Mutations in a minibinder against flagellar protein FliT

The target was flagellar protein FliT from a hydrothermal vent metagenome.

Target sequence: MNAMARETQWQNIMQMTEQLRELSTQEDWQKMNEVSTQRQIKLEHFFASSVAESEVELVAEGIQKILHSDQILMQISQKQKQQISSEVQKISSGRQAVKAYGQFKNA

Starting binder sequence: MEERRLEKKLIFIDFFLALIQFRIKQQEKILKALLKRARGDDDDDDDDDVDELLKAFLKESEYIIKVAEEPIKALAQ

Structure prediction before any mutation:
Amino acid sequence: MNAMARETQWQNIMQMTEQLRELSTQEDWQKMNEVSTQRQIKLEHFFASSVAESEVELVAEGIQKILHSDQILMQISQKQKQQISSEVQKISSGRQAVKAYGQFKNA
Amino acid sequence: MEERRLEKKLIFIDFFLALIQFRIKQQEKILKALLKRARGDDDDDDDDDVDELLKAFLKESEYIIKVAEEPIKALAQ
């Protein structure tokens, strides 16, 4: 039971990693943060116990998959940040241009 | 207001980026230590005990999660 319970905990973590990839296509950043935080809590719980020699290959393979997935998520997040930042800047610049135009016209 | 909604998204993305960048670094160190242990490499100079590395990273993770938790809760209200 204990070895099966630890493997189940690990598979839940891997499922959350897949969930994050699906959420990234939906651009639900609030839920991405919630799932990412919960995955981190589960990872900390899993690693609070020593990694047994029989678990090393499973965990190393899973970490490689998590690394690959999280690097992709980081790239997606950085790109979305740039896109949204540009959109906010356009809104802010347009508001500043309208304000400056009004001041120029009155001055 | 569209600008406020977009600014809220940026805050969520910034928190996600901070957490995931930290996690990538954490996982790289854990993976390196695990692969060393799997190969049976015992002749490394610095202690590369996977359990000690994990304890240190769990401490750092706990702090970062706590710091991020309050702003995320405030945004979710």
């Amino acid at each position: 039971m204990n070895a099966m319970a630890r493997e189940t905990q690990w598979q839940n973590i891997m499922q959350m990693t897949e969930q994050l990839r699906e959420l990234s296509t939906q651009e639900d950043w609030q839920k991405m943060n919630e799932v990412s935080t919960q995955r981190q809590i589960k990872l900390e719980h899993f690693f609070a116990s020593s990694v047994a020699e029989s678990e090393v290959e499973l965990v190393a393979e899973g970490i490689q998959k998590i690394l690959h997935s999280d690097q992709i998520l980081m790239q997606i997040s950085q790109k979305q940040k740039q896109q949204i930042s540009s959109e906010v800047q356009k809104i802010s610049s347009g508001r500043q241009a309208v304000k400056a135009y009004g001041q120029f016209k009155n001055a | 207001m569209e600008e406020r909604r977009l600014e809220k998204k940026l805050i969520f993305i910034d928190f996600f980026l901070a957490l995931i960048q930290f996690r990538i670094k954490q996982q790289e160190k854990i993976l390196k230590a695990l692969l060393k242990r799997a190969r049976g490499d015992d002749d490394d100079d610095d202690d590369d005990d996977v359990d000690e590395l994990l304890k240190a990273f769990l401490k750092e993770s706990e702090y970062i999660i706590k710091v991020a938790e309050e702003p995320i809760k405030a945004l979710a209200q």

Nothing was measured experimentally; every structure and effect described here was a computational prediction.

The first mutant changed binder Ile24 to Glu, Gln27 to Pro, Ala38 to Ser and Leu58 to Lys. On the target, Ile24 had touched Leu67, Asp70, Gln71 and Met74, Gln27 had met Ile63 and Leu67, Ala38 had grazed Val56, and Leu58 had rested on Glu44. The predicted effect was negative, and the starting design remained the incumbent. Glu24 found no steady partner, and Pro27 kept only target Leu67. A charge on a largely nonpolar patch and a proline within a helix were both plausible causes.

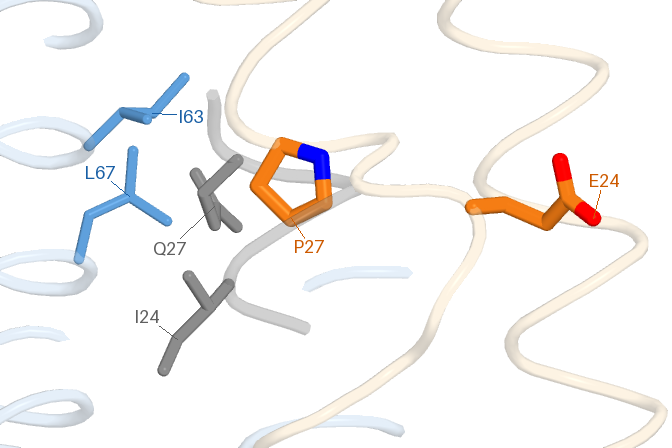
Ile24 to Glu and Gln27 to Pro near target Ile63 and Leu67, with the old binder overlaid on the new pose (old side chains gray, new orange, target blue). These views use one predicted model apiece and draw its polar contacts as dashes; only those that persist from model to model count as bonds in the text.

Next, Glu3 went to Thr, Asp14 to Gln, Leu31 to Tyr and Glu62 to Tyr. Glu3 and Asp14 had formed salt bridges with target Arg95 and Lys81, Leu31 had lain against target Ala60, Ile63 and Gln64, and Glu62 had made a backbone hydrogen bond to target Glu44. The set was predicted to be neutral and was dropped. Tyr31 kept the leucine's partners, while both salt bridges vanished, suggesting that neither was essential.

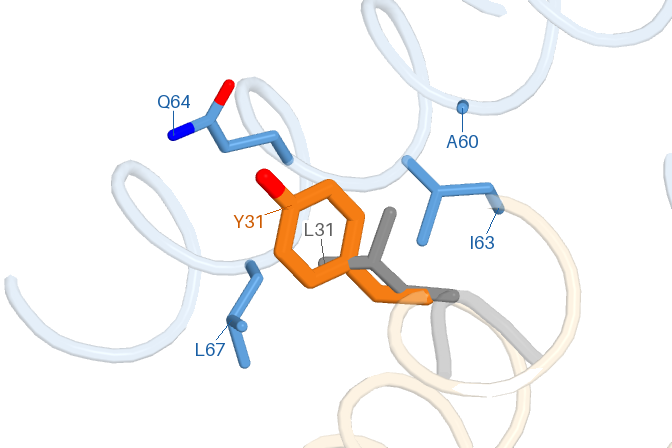
Leu31 to Tyr beside target Ala60, Ile63, Gln64 and Leu67.

Ile13 to Asp and Leu17 to Trp altered adjacent turns of the first helix. Ile13 had contacted target Trp29, Ser77, Gln80 and Lys81, and Leu17 target Met74, Ser77 and Gln78. A large predicted loss ruled the pair out. The binder could not be placed reliably, leaving no contacts to interpret. A buried carboxylate or a crowded indole might have been responsible.

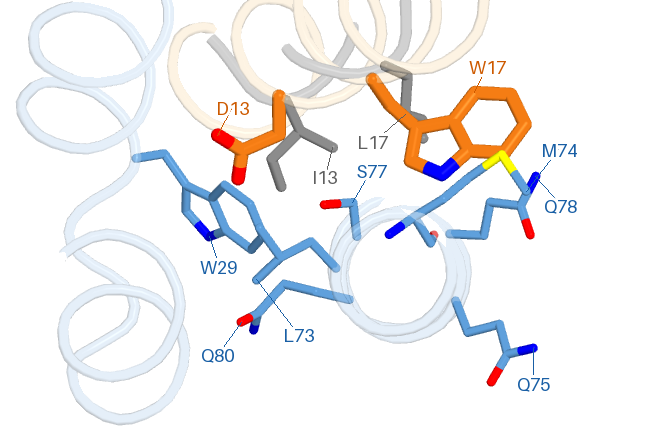
Leu17 to Trp and Ile13 to Asp, overlaid on the earlier pose, near target Trp29, Met74, Ser77 and Gln78.

Another mutant combined Lys9 to Tyr, Phe12 to Glu, Asp14 to Tyr and Gln26 to Thr. The original target partners were Ile84 for Lys9; Trp29, Gln30 and Asn33 for Phe12; Lys81 for Asp14; and Gln40 for Gln26. Little change was predicted, and the incumbent stood. The pose shifted, Tyr14 lay against target Lys81 and Ile84, and the other three lost steady contact. New interactions, including a bridge from binder Glu7 to target Arg95, may have compensated.

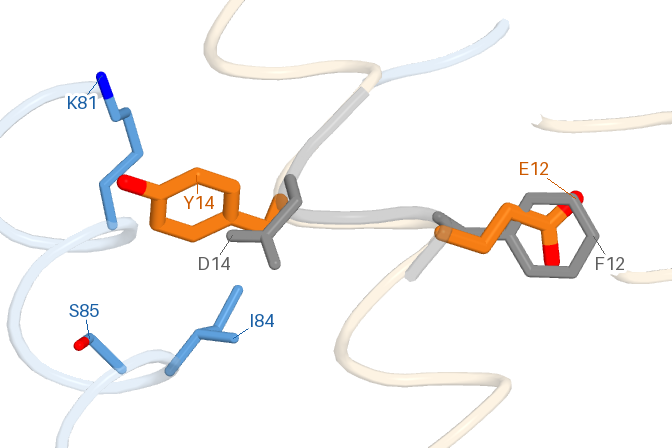
Asp14 to Tyr and Phe12 to Glu with target Lys81, Ile84 and Ser85, the old binder overlaid on the new pose.

In the second helix, Ser61 to Gly and Glu62 to Asp replaced residues hydrogen-bonded to target Gln40 and Glu44, respectively. The predicted effect was neutral, and neither was kept. Gly61 lost steady contact, and Asp62 sat near the like charge of target Glu44. The contacts did not explain this tolerance.

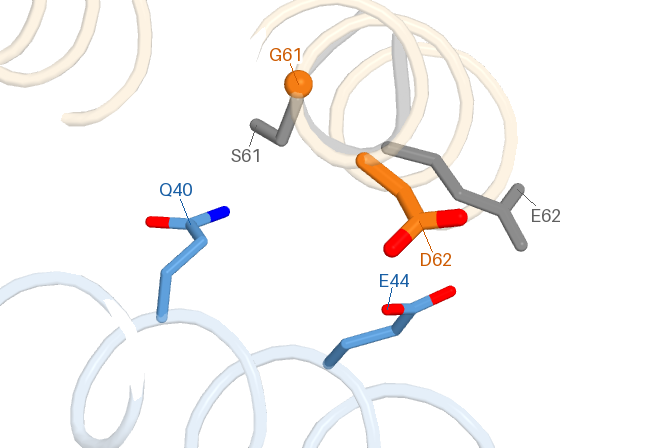
Ser61 to Gly and Glu62 to Asp opposite target Gln40 and Glu44.

Ile20 to Val shortened a side chain touching target Asp70, Leu73 and Met74, while Leu58 to Phe enlarged one beside target Glu44. With neither gain nor loss predicted, the incumbent stayed. The binder shifted, bringing Val20 to target Met32 and Asn33, and Phe58 to target Gln40 and Glu44. It apparently traded one arrangement for a comparable one.

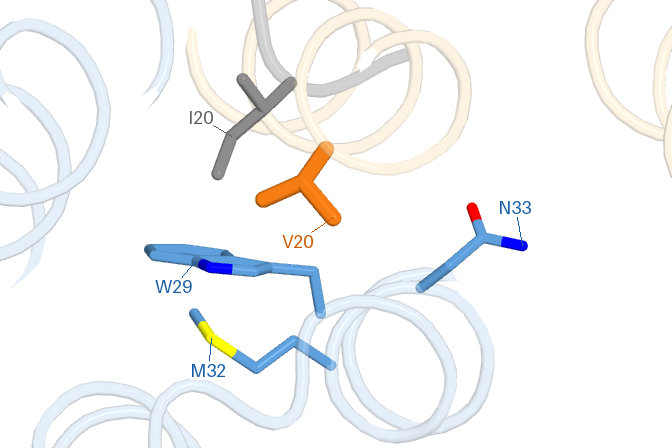
Ile20 to Val near target Trp29, Met32 and Asn33, the old binder overlaid on the new pose.

Phe15 to Leu came with Gln27 to Glu. Phe15 had only brushed target Asn33, and Gln27 had adjoined target Ile63 and Leu67. The pair was predicted to stabilize the complex and became the incumbent. Leu15 settled against target Asn33, while binder Glu27 touched target Ile66 and Leu67 and formed a salt bridge with Arg39, despite nearby Asp70. Better packing or the charge pairing could have helped, but the two mutations were not separated.

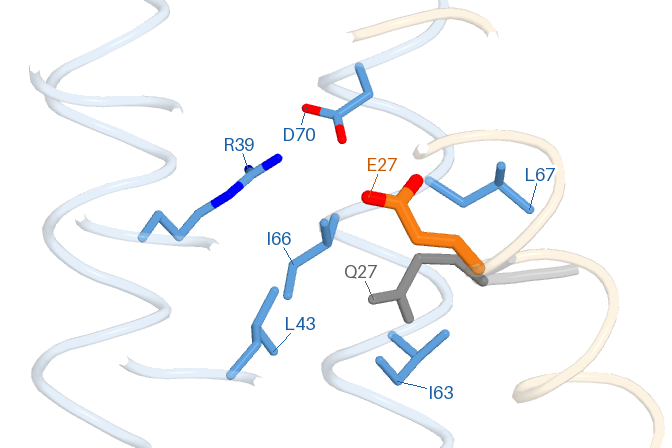
Gln27 to Glu among target Arg39, Ile66, Leu67 and Asp70.

On that background, Leu17 went to Arg and Asp51 to Gly. Leu17 had touched target Met74, Ser77, Gln78 and Lys81, and Asp51 had hydrogen-bonded to target Ser50. The mutant was predicted to be neutral and was set aside. Gly51 lost that bond, but Arg17 bonded to target Ser77 and the Met74 backbone, suggesting room for a flexible polar side chain.

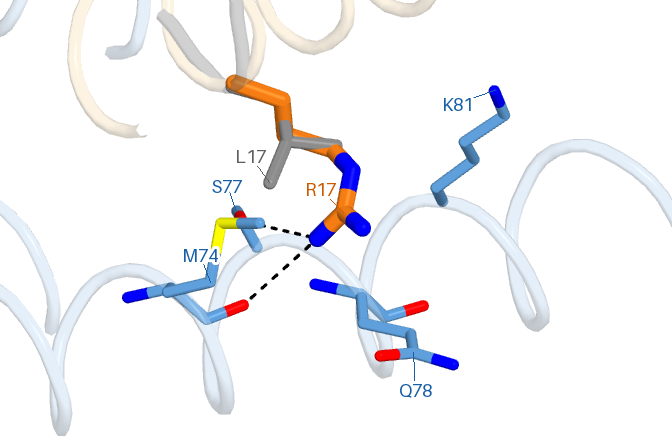
Leu17 to Arg beside target Met74, Ser77, Gln78 and Lys81.

Ile13 to Thr, Leu17 to Ile, Ile20 to Ser and Glu62 to Arg were made together. The first three had covered the target from Asp70 to Lys81, with Ile13 also reaching Trp29, while Glu62 had faced the like charge of target Glu44. A predicted gain made this the new incumbent. Thr13 retained target Lys81, Ile17 target Ser77, Gln78 and Lys81, and Ser20 target Met74. Arg62 touched target Gln40 and formed a salt bridge with Glu44. Turning repulsion into attraction was a likely contributor, although binder Arg23 also gained a bridge to target Asp70 and no mutation could be credited alone.

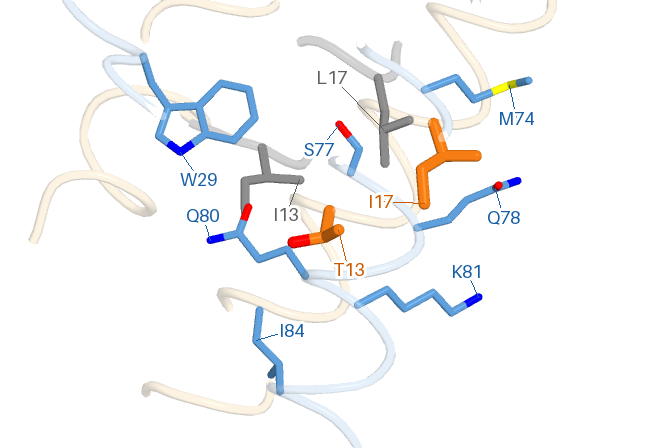
Leu17 to Ile and Ile13 to Thr near target Trp29, Ser77, Gln78 and Lys81.

Asp14 to Gly and Leu34 to His followed. Asp14 had paired with target Lys81, and Leu34 had nestled against target Val56, Val59 and Ala60. The prediction scarcely moved, so both were discarded. Gly14 lost the salt bridge, and His34 lay among target Val51, Val59 and Ala60, where its ring probably supplied similar packing.

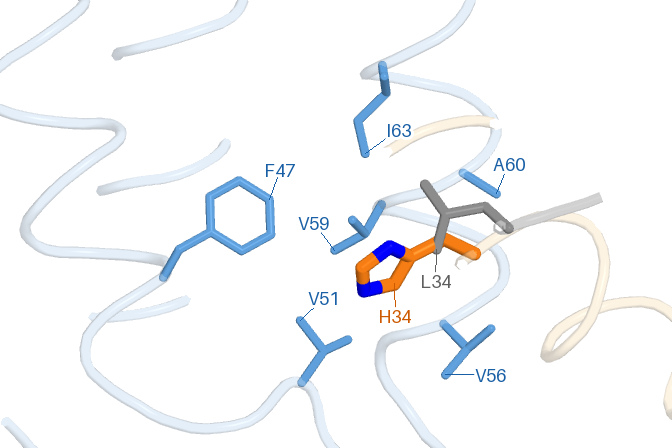
Leu34 to His among target Val51, Val56, Val59 and Ala60.

Leu10 to Met replaced a residue touching target Lys81 and Ile84, and Glu28 to Arg one touching target Leu67. The predicted effect was neutral, leaving the incumbent in place. Both kept their partners, and Met10 added target Ser85. The contact at binder position 28 seemed indifferent to the sign of the charge.

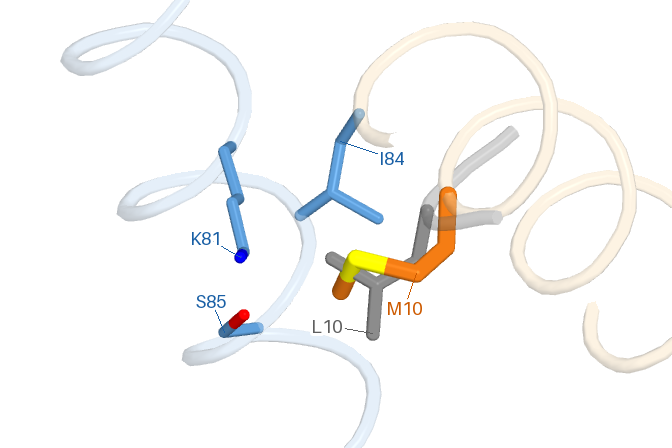
Leu10 to Met beside target Lys81, Ile84 and Ser85.

Binder Glu27 to Leu was paired with Glu69 to Ala. In the incumbent, Glu27 lay against target Leu67 and the like-charged Asp70, while Glu69 skimmed target Asn33. No appreciable change was predicted, and the glutamates stayed. Ala69 made no steady contact, and Leu27 met target Ile66 and Leu67, so nonpolar packing apparently served about as well as the acid.

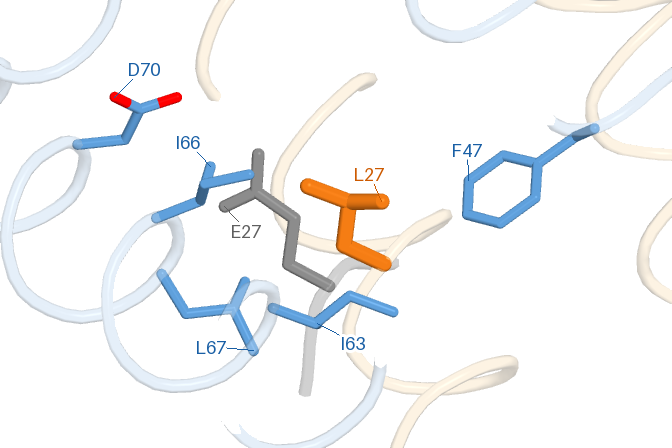
Glu27 to Leu near target Ile66, Leu67 and Asp70.

Glu2 to Gln and Ser61 to Ala altered a glancing contact with target Ile91 and a hydrogen bond to target Gln40. This combination was predicted to be deleterious and was rejected. Gln2 had no steady partner, Ala61 touched target Gln40 without bonding, and binder Arg23 lost its bridge to target Asp70. The missing hydroxyl may have mattered, though glycine had been tolerated there on an earlier background.

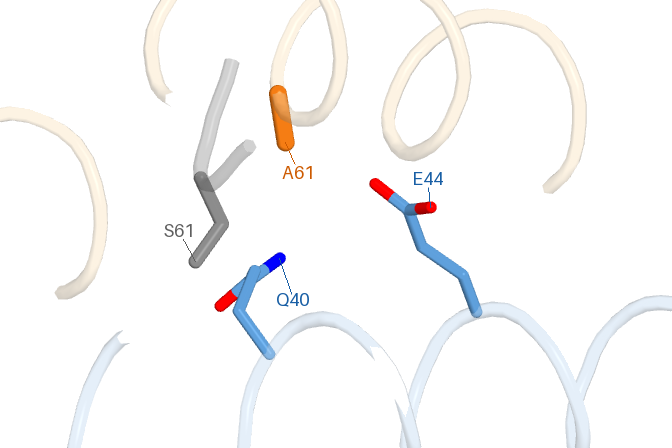
Ser61 to Ala opposite target Gln40 and Glu44.

The same two residues, beside target Ile91 and Gln40, were then changed differently: Glu2 to Arg and Ser61 to Pro. The mutant was predicted to destabilize the complex and was not retained. Arg2 gained a salt bridge with target Glu87, but Pro61 lost steady contact. Proline may have disturbed the second helix as well as removing the hydrogen bond.

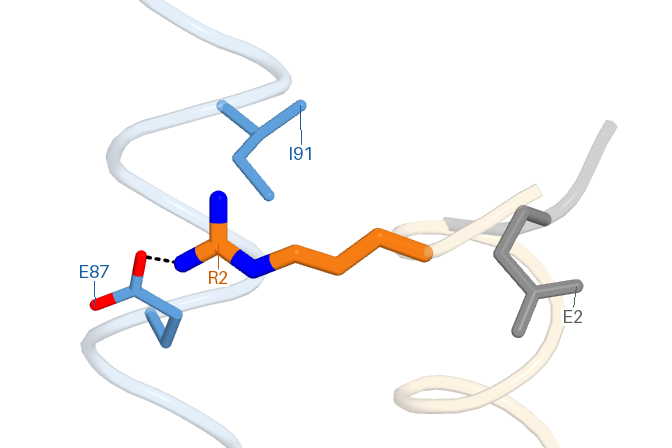
Glu2 to Arg near target Glu87 and Ile91, the old binder overlaid on the new pose.

Glu2 to Thr accompanied Arg37 to Leu. Glu2 had grazed target Ile91, and Arg37 had touched target Val56 while forming a salt bridge with Glu53. The predicted effect was positive, and both were carried forward. Thr2 remained marginal, and Leu37 kept target Val56 without the bridge. Elsewhere, binder Lys9 paired with target Glu27. Leucine may have suited the nonpolar neighbor, but the local contacts did not clearly explain the gain.

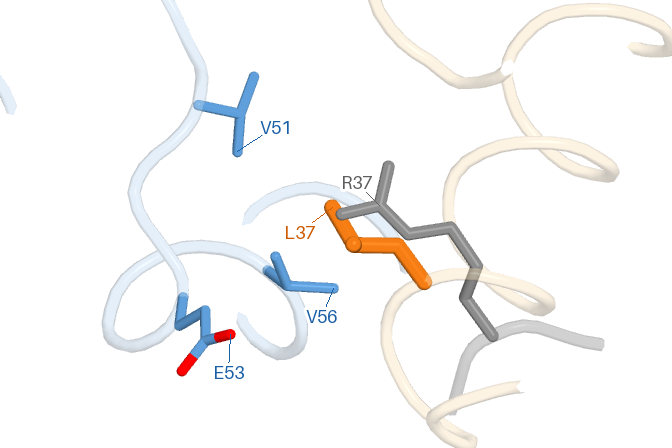
Arg37 to Leu beside target Val51, Glu53 and Val56.

A further mutant carried Lys9 to Glu, Arg23 to Phe, Gln26 to Ser and Leu34 to Ile. On the target, Lys9 had engaged Glu27 and Ile84, Arg23 had touched Gln40 near the like-charged Arg39, Gln26 had bonded to Gln40, and Leu34 had contacted Val51, Val59, Ala60 and Ile63. Predicted to be neutral, it was not adopted. Glu9 lost the salt bridge, Phe23 met target Ser36 and Gln40, Ser26 preserved the hydrogen bond, and Ile34 exchanged target Ile63 for Phe47. Gains and losses perhaps cancelled.

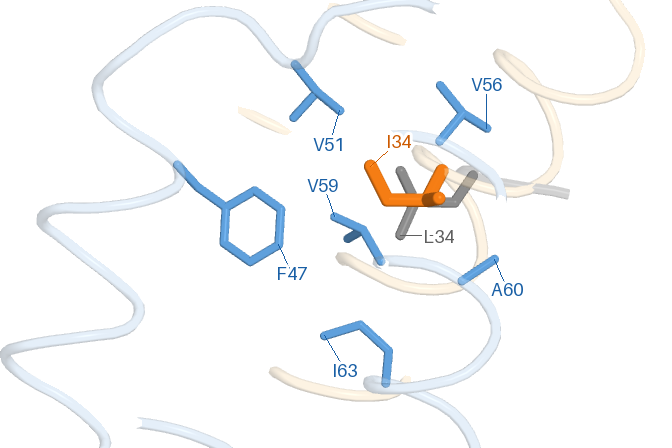
Leu34 to Ile among target Phe47, Val51, Val59, Ala60 and Ile63.

Asp14 to Glu lengthened the partner of target Lys81, and Leu19 to Phe enlarged a residue just reaching target Asn33. The incumbent survived, with no real difference predicted. Glu14 maintained the salt bridge and Phe19 made no steady contact, consistent with one conservative and one peripheral change.

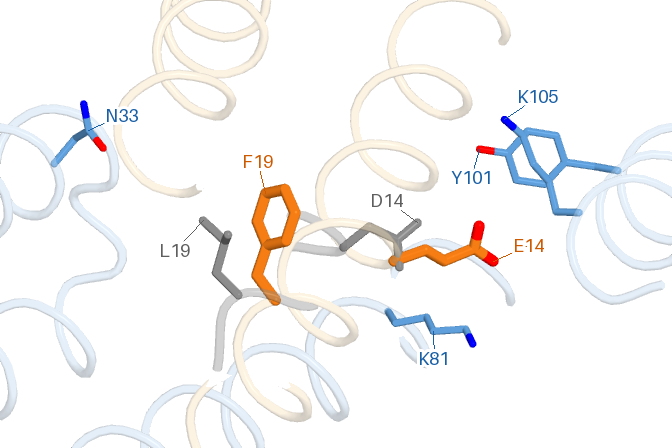
Asp14 to Glu and Leu19 to Phe with target Asn33, Lys81, Tyr101 and Lys105.

Leu10 to Ala and Ile17 to Asp replaced residues resting on target Ile84 and on target Ser77, Gln78 and Lys81, respectively. Their predicted effect was neutral, and neither was kept. Ala10 hardly reached the target, but Asp17 hydrogen-bonded to target Gln78 and formed a salt bridge with Lys81. These polar interactions plausibly offset the lost packing.

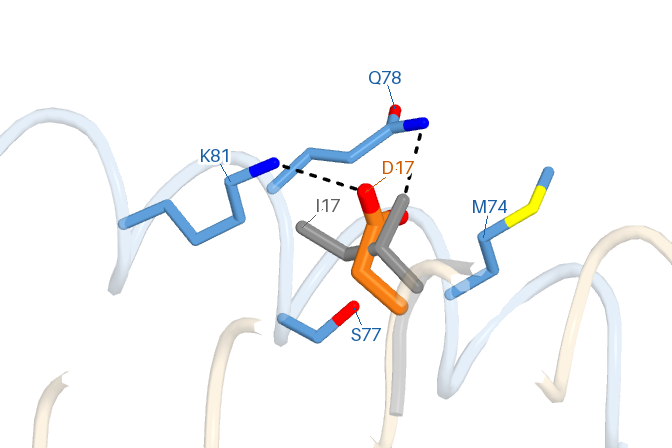
Ile17 to Asp beside target Met74, Ser77, Gln78 and Lys81.

The best design overall, a large predicted gain over the start, carried Glu2 to Thr, Ile13 to Thr, Phe15 to Leu, Leu17 to Ile, Ile20 to Ser, Gln27 to Glu, Arg37 to Leu and Glu62 to Arg.

Final binder sequence: MTERRLEKKLIFTDLFIALSQFRIKQEEKILKALLKLARGDDDDDDDDDVDELLKAFLKESRYIIKVAEEPIKALAQ

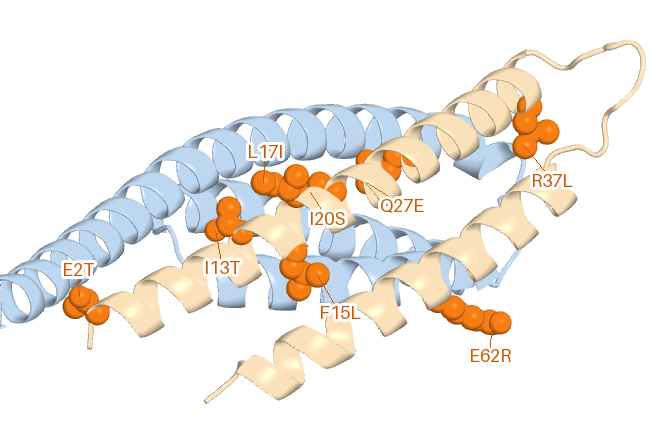
The final complex, with the target pale blue, the binder pale orange and side chains differing from the start as orange spheres.

The predictions favored a first helix that laid nonpolar side chains along the target: Phe16 against target Trp29, Met32 and Leu73; Ile24 against target Leu67 and Met74; and Ile30, Leu31, Leu34 and Leu37 over the target surface from Val51 to Gln64. From the second helix, Leu54, Phe57 and Leu58 gathered around target Phe47. Several of these, including Phe16, were never varied, so their importance was inferred from contacts alone.

Around that core, the favored design placed Thr13, Ile17 and Ser20 along target Met74 to Lys81, Leu15 by target Asn33, a hydroxyl at position 61 for target Gln40, and a positive charge at 62 for target Glu44. Binder position 27 accepted either an acid near target Arg39 or a leucine, and positions 10, 14, 28 and 34 were permissive. The predictions argued against proline within either helix, an acid at 24, Asp13 together with Trp17, and possibly alanine at 61, although each of these was seen only alongside other mutations.